# Mutating a minibinder against a Streptomycetaceae histidine kinase

Target sequence, possibly a single domain of the kinase: MKVSEVMSAPAVAVPARTHLREAARRMDAYDVGCVLVTDGGELCGIVTDRDLAVRVLTRGLDAGTRVDEVMTRPVTTVAATDDIHVAYRAFRRSGVRRLPVLDGRRVVGVLAVDDLLMDVFLRIGDLLGPVAWSVVKEPPGPPSMQRKT

Starting binder, 91 residues: HSSDDGDDSEELQQFYRNRKRRKYPQMFGLLIRVLRQILIIIPHASGEGKRILKAIARLARAAYRYFSRLTPVSPALRRLFNRLFSQIDAY

A model of the two together, with the target as the first chain:
Amino acid sequence: MKVSEVMSAPAVAVPARTHLREAARRMDAYDVGCVLVTDGGELCGIVTDRDLAVRVLTRGLDAGTRVDEVMTRPVTTVAATDDIHVAYRAFRRSGVRRLPVLDGRRVVGVLAVDDLLMDVFLRIGDLLGPVAWSVVKEPPGPPSMQRKT
Amino acid sequence: HSSDDGDDSEELQQFYRNRKRRKYPQMFGLLIRVLRQILIIIPHASGEGKRILKAIARLARAAYRYFSRLTPVSPALRRLFNRLFSQIDAY
């Protein structure tokens, strides 16, 4: 199973030249605590709402400052073609809840631990369904063997 | 036009919010489905099969606790989950 099969697309992202006002507006509008920063579709960094609050206040920045002047880098990522176990290891090691997904240098989506959990339980339900059905459908019989041999 | 861009932007924003809002109720539904399937199977399971089913139920409990911290759970839904977990624990 590949990362691209479970990821969410598109990611909430802003171009590197985007001003802090617009980045904050996107965070509010999409109800997210961070946005990815891109340049020509390539991931440059990440900006969180905490980073905006702290860096604006401590550096005396204004809303016209560009996100690429304040973004955090480097960012832990996975490739769209990676096996999903690469993502499991990345989540376990980093403790992050979201990983940007790359196809080459281009940001193509976000893999969230929430989406993985949903996929896991969807698949468990699909596997258990036939087992549960066979138990309900099988007629009652003796405790040992049901007419075998 | 900026008004046209604003309209498209609002639809995309609402799509992301609706996807998030649908995701959490869908997760609880998936957990309930799995727990109910376990309850159908577990009376017929061997000792090893029973241990595996209980391990899946523990994973479902962990997922339930995680998502319950992210979105409000009604008292009725909480009682349903507690009942399902208790029924499985009794095997």

The site centers on a helical stretch of the target, running from acidic Asp114 and Asp115 through a largely hydrophobic surface that includes Leu117, Met118, Phe121, Leu128 and Val135. The binder's first helix lies along this stretch and also reaches target Pro10, Tyr30 and Asp31. Its second helix covers target Asp114, Leu117, Phe121 and Ile124.

All structures and changes in binding described here come from computation, not experiment. Each mutant is made from, and compared with, the best design so far, called the parent. Mutations are always in the binder.

Mutant 1. Gln13→Glu and Ile38→Tyr in the first helix are combined with Leu53→Glu in the second. Gln13 rests on target Tyr30, while Ile38 and Leu53 graze target Leu128. The combination is expected to reduce affinity greatly and is discarded. No reliable binding pose emerges. A charge or a bulky ring beside the target's leucine may be unfavorable, but the mutations cannot be judged separately.

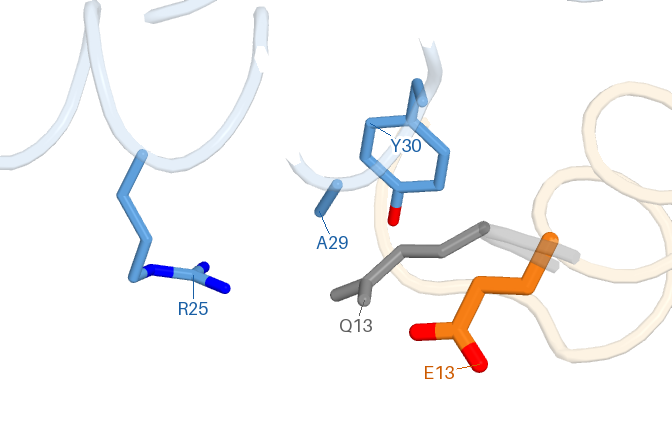
Gln13→Glu near target Arg25, Ala29 and Tyr30, with the old side chain gray, the new one orange and target residues blue. The close-ups each come from a single predicted structure, whose polar contacts are dashed; only those that persist from model to model count as bonds in the text.

Mutant 2. Phe67→Asn replaces a second-helix ring that lies against target Asp114 and Leu117. Affinity is expected to fall, so Phe67 stays. The asparagine makes no lasting contact, the binder shifts, and its Val34 leaves target Phe121. A short polar side chain probably cannot replace the ring's cover over Leu117.

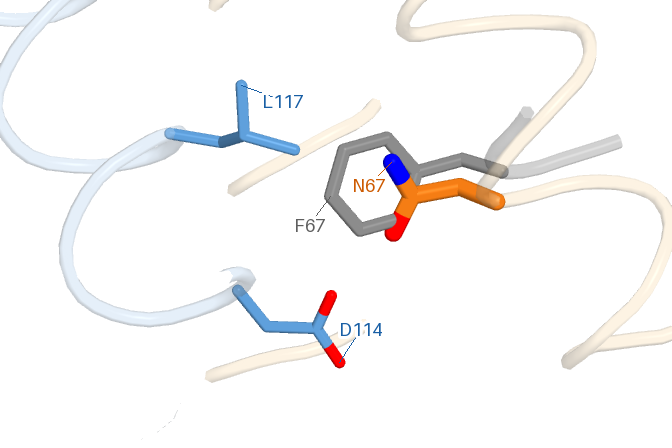
Phe67→Asn with target Asp114 and Leu117.

Mutant 3. Leu59→Ile alters a second-helix residue that packs against target Phe121. No appreciable change in affinity is expected, and the parent is retained. Although the pose shifts, isoleucine meets the same ring, suggesting that either hydrophobic shape serves here.

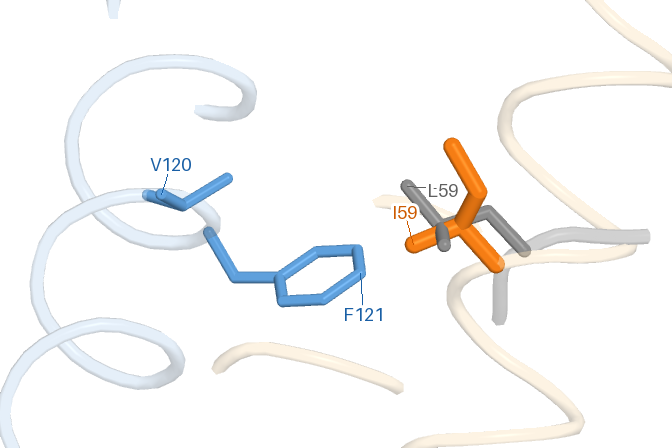
Leu59→Ile with target Val120 and Phe121.

Mutant 4. Lys20→Arg, Ile41→Val and Ala60→Gly are made together. In the first helix, Lys20 forms a salt bridge with target Asp31, and Ile41 contacts target Leu128, Val131 and Ala132. In the second, Ala60 sits on target Phe121. This mutant is expected to reduce affinity and is set aside. The salt bridge disappears, valine misses Leu128, and glycine hardly reaches Phe121. Any of these losses could contribute, as could glycine's tendency to loosen a helix.

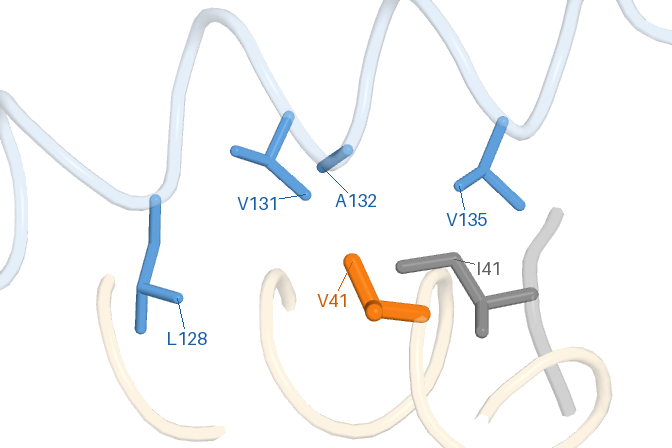
Ile41→Val with target Leu128, Val131, Ala132 and Val135.

Mutant 5. Arg19→Leu removes a charge from the first helix, where the arginine just brushes target Ser8. The expected result is lower affinity, and Arg19 is kept. Leucine lies against target Asp49, while binder Arg22 gains packing and a backbone hydrogen bond with target Val32. A hydrophobic group beside a carboxylate is a poor match, which may outweigh those gains.

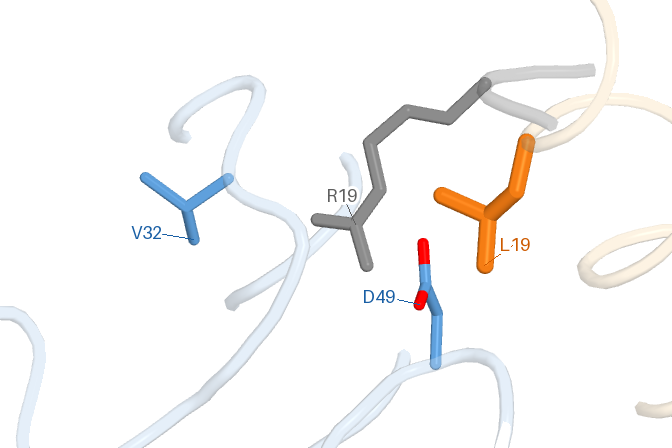
Arg19→Leu with target Val32 and Asp49, the old binder laid onto the new pose.

Mutant 6. Ile41→Val is now made alone, shortening the side chain that meets target Leu128, Val131 and Ala132. It is expected to reduce affinity, so the parent stands. The pose is too uncertain to read contacts from. Mutant 4, however, suggests that isoleucine's extra carbon is needed to reach Leu128.

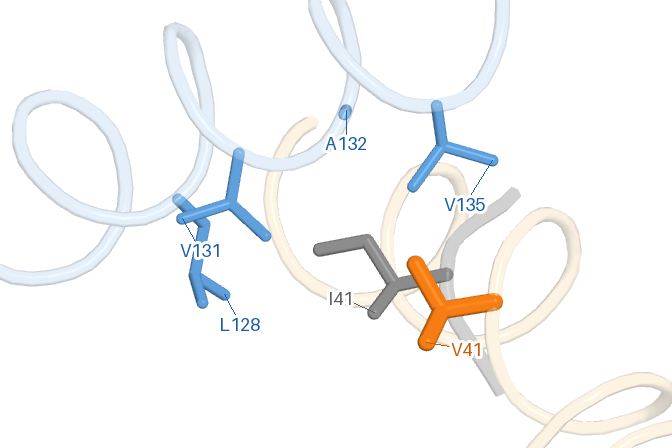
Ile41→Val with target Leu128, Val131, Ala132 and Val135, the mutant laid onto the parent's pose.

Mutant 7. Leu12→Asn puts a small amide early in the first helix, where leucine only skims target Tyr30. This is expected to enhance affinity, and the mutant becomes the parent. The binder shifts and Asn12 settles against Tyr30. Binder Asp8 now hydrogen-bonds to that tyrosine and packs against target Arg26, while binder Arg19 bonds to the backbone of target Ala9. The benefit may come from this wider polar network.

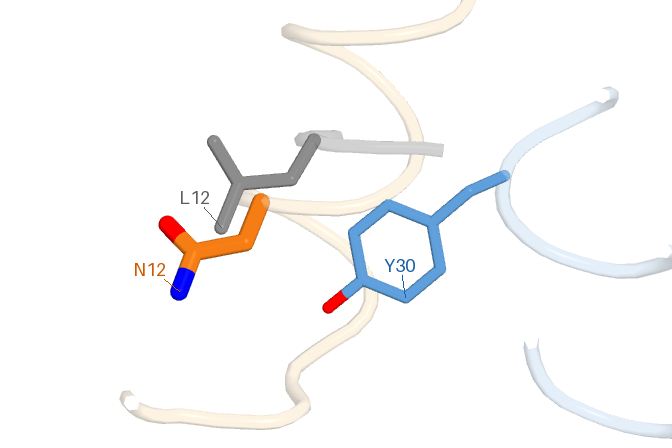
Leu12→Asn with target Tyr30.

Mutant 8. Asn12→Gln lengthens the amide resting on target Tyr30. It comes with Pro25→Asn in the first helix and Thr71→Ile in a loop, neither of which starts with a stable target contact. Affinity is expected to rise, and all three are carried forward. Gln12 only grazes Tyr30, and the other two still make no steady contact. Binder Phe15 and Arg19 engage target Pro10, and binder Lys23 bonds to the backbone of target Val6, though some other contacts lapse. Removing a proline could steady the helix, but no single mutation can be credited.

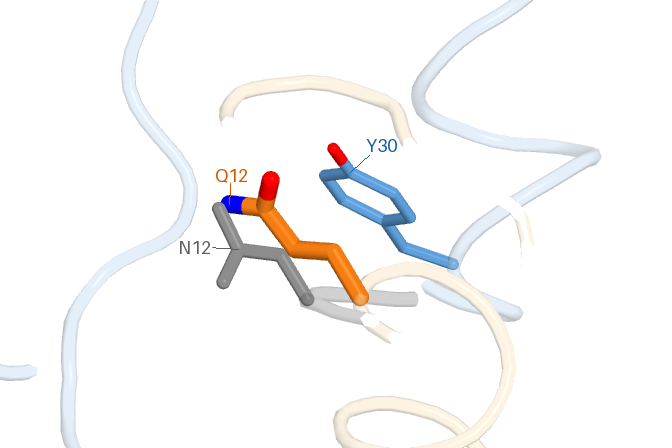
Asn12→Gln with target Tyr30.

Mutant 9. Leu59→Asp introduces a negative charge where leucine meets target Phe121. The change is expected to reduce affinity and is not kept. Aspartate scarcely contacts the ring. Unlike the earlier isoleucine, it offers little hydrophobic surface and is probably costly to shield from water.

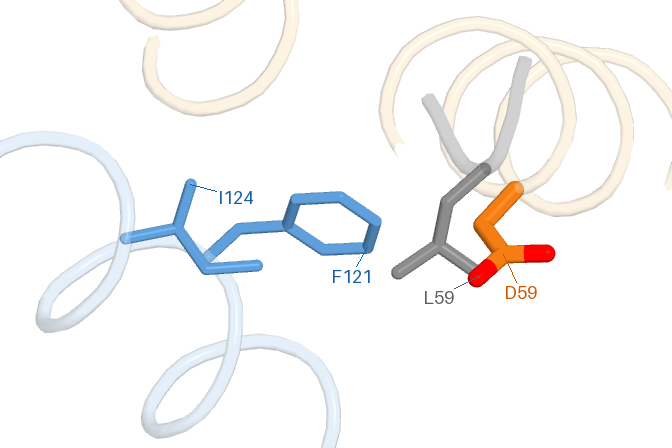
Leu59→Asp with target Phe121 and Ile124.

Mutant 10. Lys20→Arg is made alone, at the salt bridge with target Asp31. Expected affinity is essentially unchanged, so lysine remains. Arginine preserves both the bridge and the packing, and either positive side chain appears adequate. This makes it a less likely cause of mutant 4's decline, although the parent has since changed.

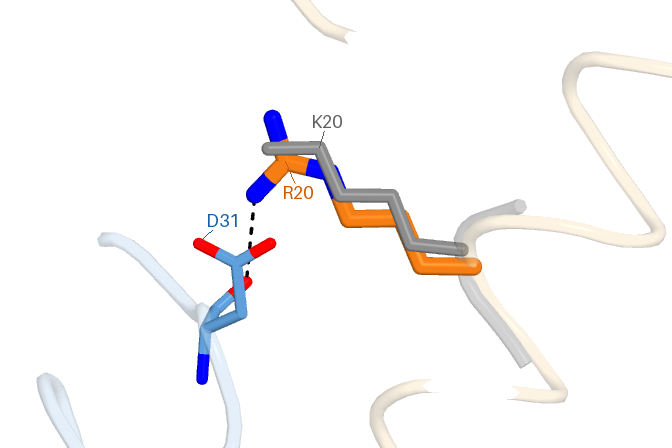
Lys20→Arg with target Asp31.

Mutant 11. Arg17→Gly, Met27→Leu and His44→Trp span the first helix. Arg17 bonds to the backbone of target Ala29 and lies against target Tyr30 and Asp31. Met27 contacts target Leu117 and Met118, and His44 touches target Val135. A large reduction in affinity is expected, and none is adopted. With no dependable pose, the cause stays open: glycine removes arginine's interactions, leucine changes the packing shape, and tryptophan adds bulk.

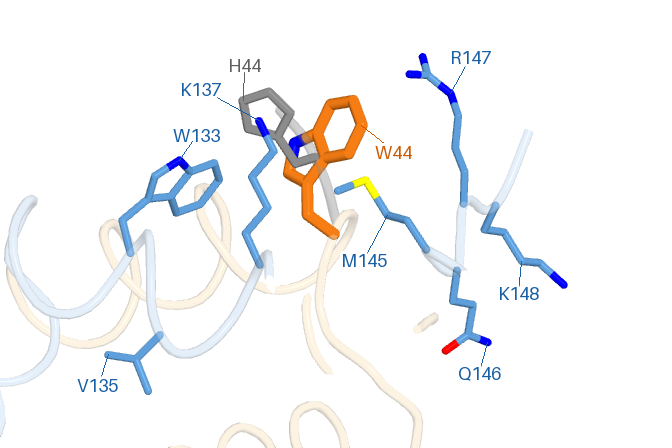
His44→Trp with target Trp133, Val135, Lys137, Met145, Gln146, Arg147 and Lys148.

Mutant 12. Ala45→Gln enlarges a loop residue just past the first helix that lightly touches target Lys148. The mutant is expected to have reduced affinity, leaving Ala45 in place. Glutamine reaches target Trp133, and binder Gln37 and Ile38 gain contacts with target Leu128. Farther away, however, binder Lys23 loses interactions with target Val6, Asp115 and Met118. Gains at one end of the helix may come at the other's expense.

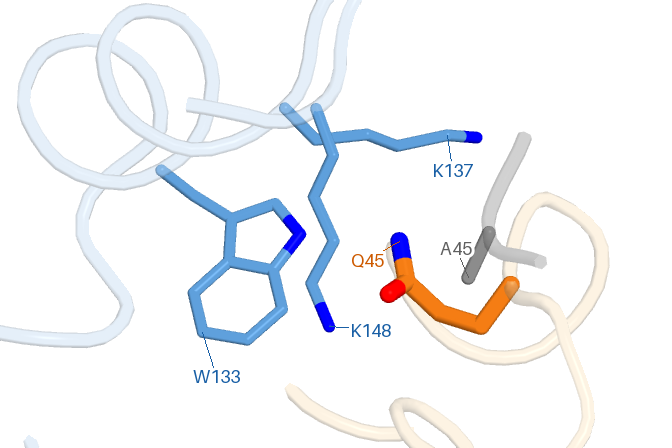
Ala45→Gln with target Trp133, Lys137 and Lys148.

Mutant 13. Tyr66→Arg replaces a second-helix residue that packs against and hydrogen-bonds to target Asp114. Enhanced affinity is expected, making this the new parent. Arginine forms a salt bridge with Asp114, and binder Tyr16 gains packing against target Ala9 and Val32. The charge pairing plausibly outweighs repulsion from nearby target Arg97.

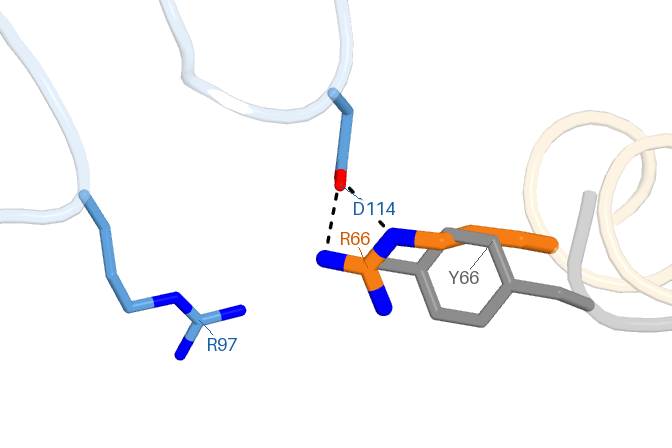
Tyr66→Arg with target Arg97 and Asp114.

Mutant 14. Gln12→Asn restores the shorter amide where glutamine grazes target Pro10 and Tyr30. Affinity is expected to hold roughly steady, and Gln12 is retained. Asparagine makes only light contact with Tyr30. Since the amides seem interchangeable, mutant 8's gain may owe more to position 25, position 71 or both.

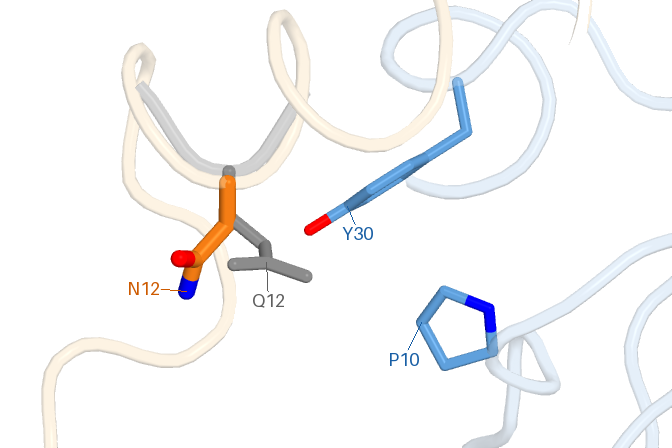
Gln12→Asn with target Pro10 and Tyr30.

Mutant 15. Asp7→Glu extends an acidic residue in the opening loop that marginally contacts target Tyr30. Little effect on affinity is expected, so the parent is unchanged. Glutamate brushes target Arg26 and Tyr30, and the backbone of binder Gly6 bonds to Arg26. Such peripheral contacts from a probably flexible segment may be worth little.

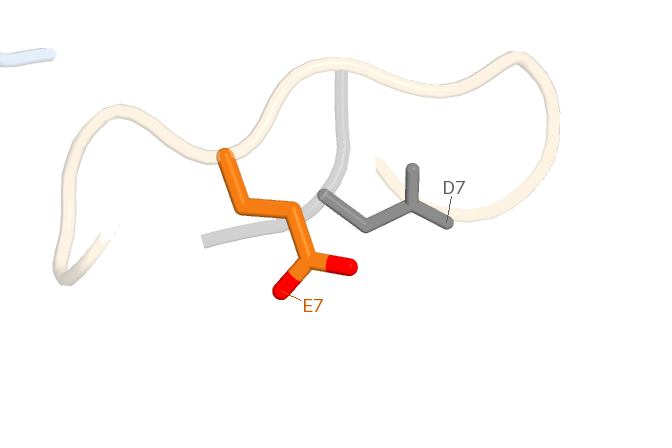
Asp7→Glu, with no target residue close enough to be drawn.

Mutant 16. Leu39→Arg adds a charge at a first-helix position with no sustained target contact. The mutation is expected to be neutral for affinity and is not taken up. Arginine also stays clear of the target, which likely explains the tolerance. Binder Ile40 gains a contact with target Val136, and Gly6 one with target Arg26, without evident benefit.

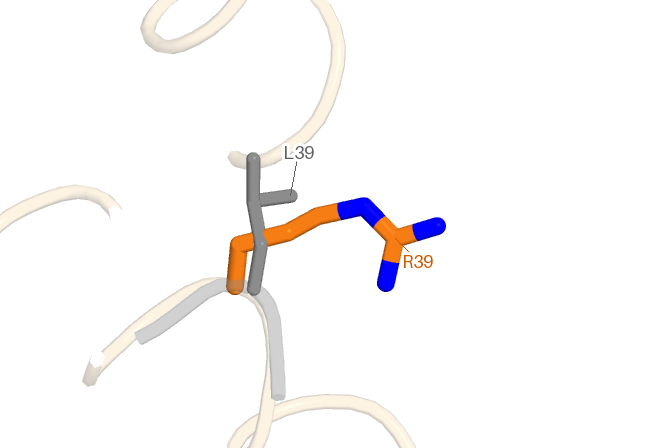
Leu39→Arg, with no target residue near enough to show.

Mutant 17. Met27→His places a polar ring midway along the first helix, where methionine lies against target Leu117 and Met118. Affinity is expected to drop sharply, and Met27 stays. Histidine keeps Met118 but loses Leu117, while binder Arg33 loses contacts with target Leu122 and Gly125. A rigid polar ring probably fits this hydrophobic surface less well than flexible methionine.

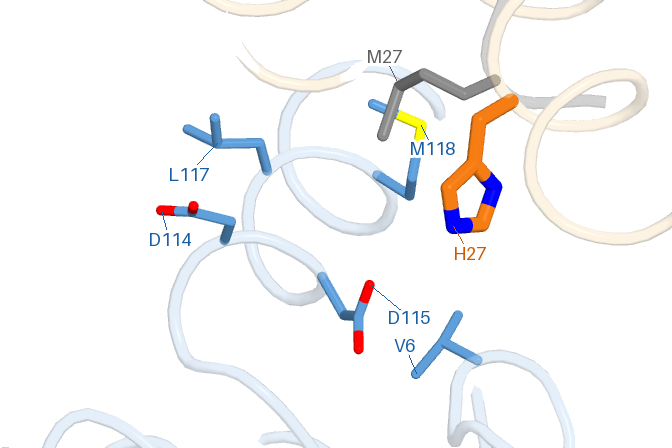
Met27→His with target Val6, Asp114, Asp115, Leu117 and Met118.

Mutant 18. Leu59→Phe enlarges the side chain facing target Phe121. Expected affinity stays about level, and leucine is kept. Phenylalanine reaches target Leu117 and Val120 as well as Phe121. Taken with isoleucine and aspartate, this suggests that hydrophobic character matters here more than size.

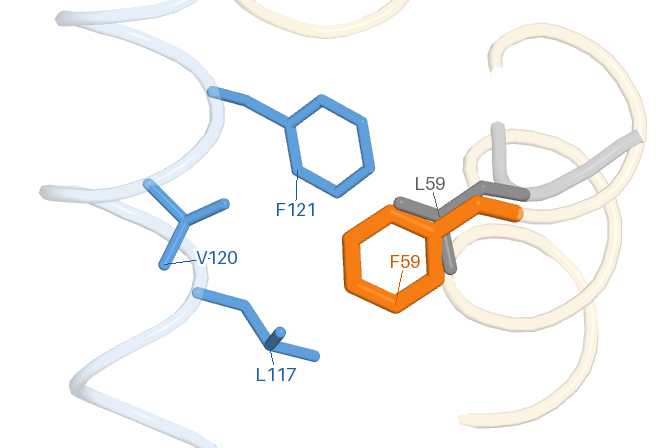
Leu59→Phe with target Leu117, Val120 and Phe121.

The best design overall is mutant 13, which differs from the start by Leu12→Gln, Pro25→Asn, Tyr66→Arg and Thr71→Ile. Its interface is modelled with confidence, and its expected affinity is far higher than the starting binder's.

Final sequence: HSSDDGDDSEEQQQFYRNRKRRKYNQMFGLLIRVLRQILIIIPHASGEGKRILKAIARLARAAYRRFSRLIPVSPALRRLFNRLFSQIDAY

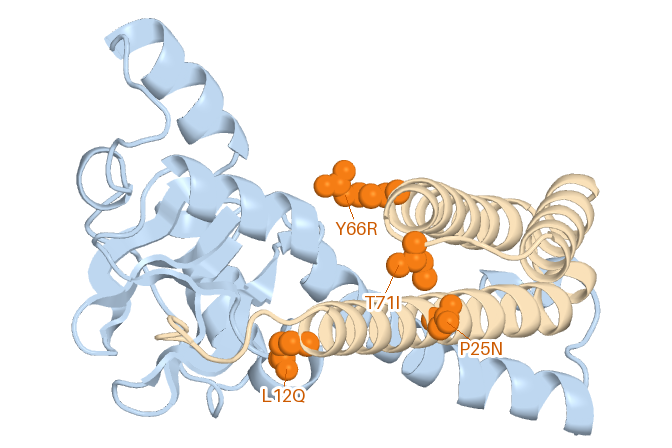
The final complex, with the target pale blue, the binder pale orange and side chains that differ from the start as orange spheres.

For this target, the predictions favor a hydrophobic center with polar and charged partners around it. In the binder, flexible Met27 and aromatic Phe67 cover target Leu117, and Ile41 reaches target Leu128. Position 59 takes leucine, isoleucine or phenylalanine against target Phe121. Binder Leu30, Leu31, Val34, Ile56, Ala60 and Ala63 complete this surface, though none was varied alone.

Around that center, the predictions favor arginine at binder position 66 for target Asp114, lysine or arginine at 20 for target Asp31, an amide at 12 near target Tyr30, and arginine over leucine at 19. Binder Lys23 and Arg33, both untested, pair with target Asp115 and Asp126. The predictions argue against histidine at 27, asparagine at 67, aspartate at 59, valine at 41 and glutamine at 45. They also caution against judging a mutation by its added contacts, which often bring no expected gain in affinity.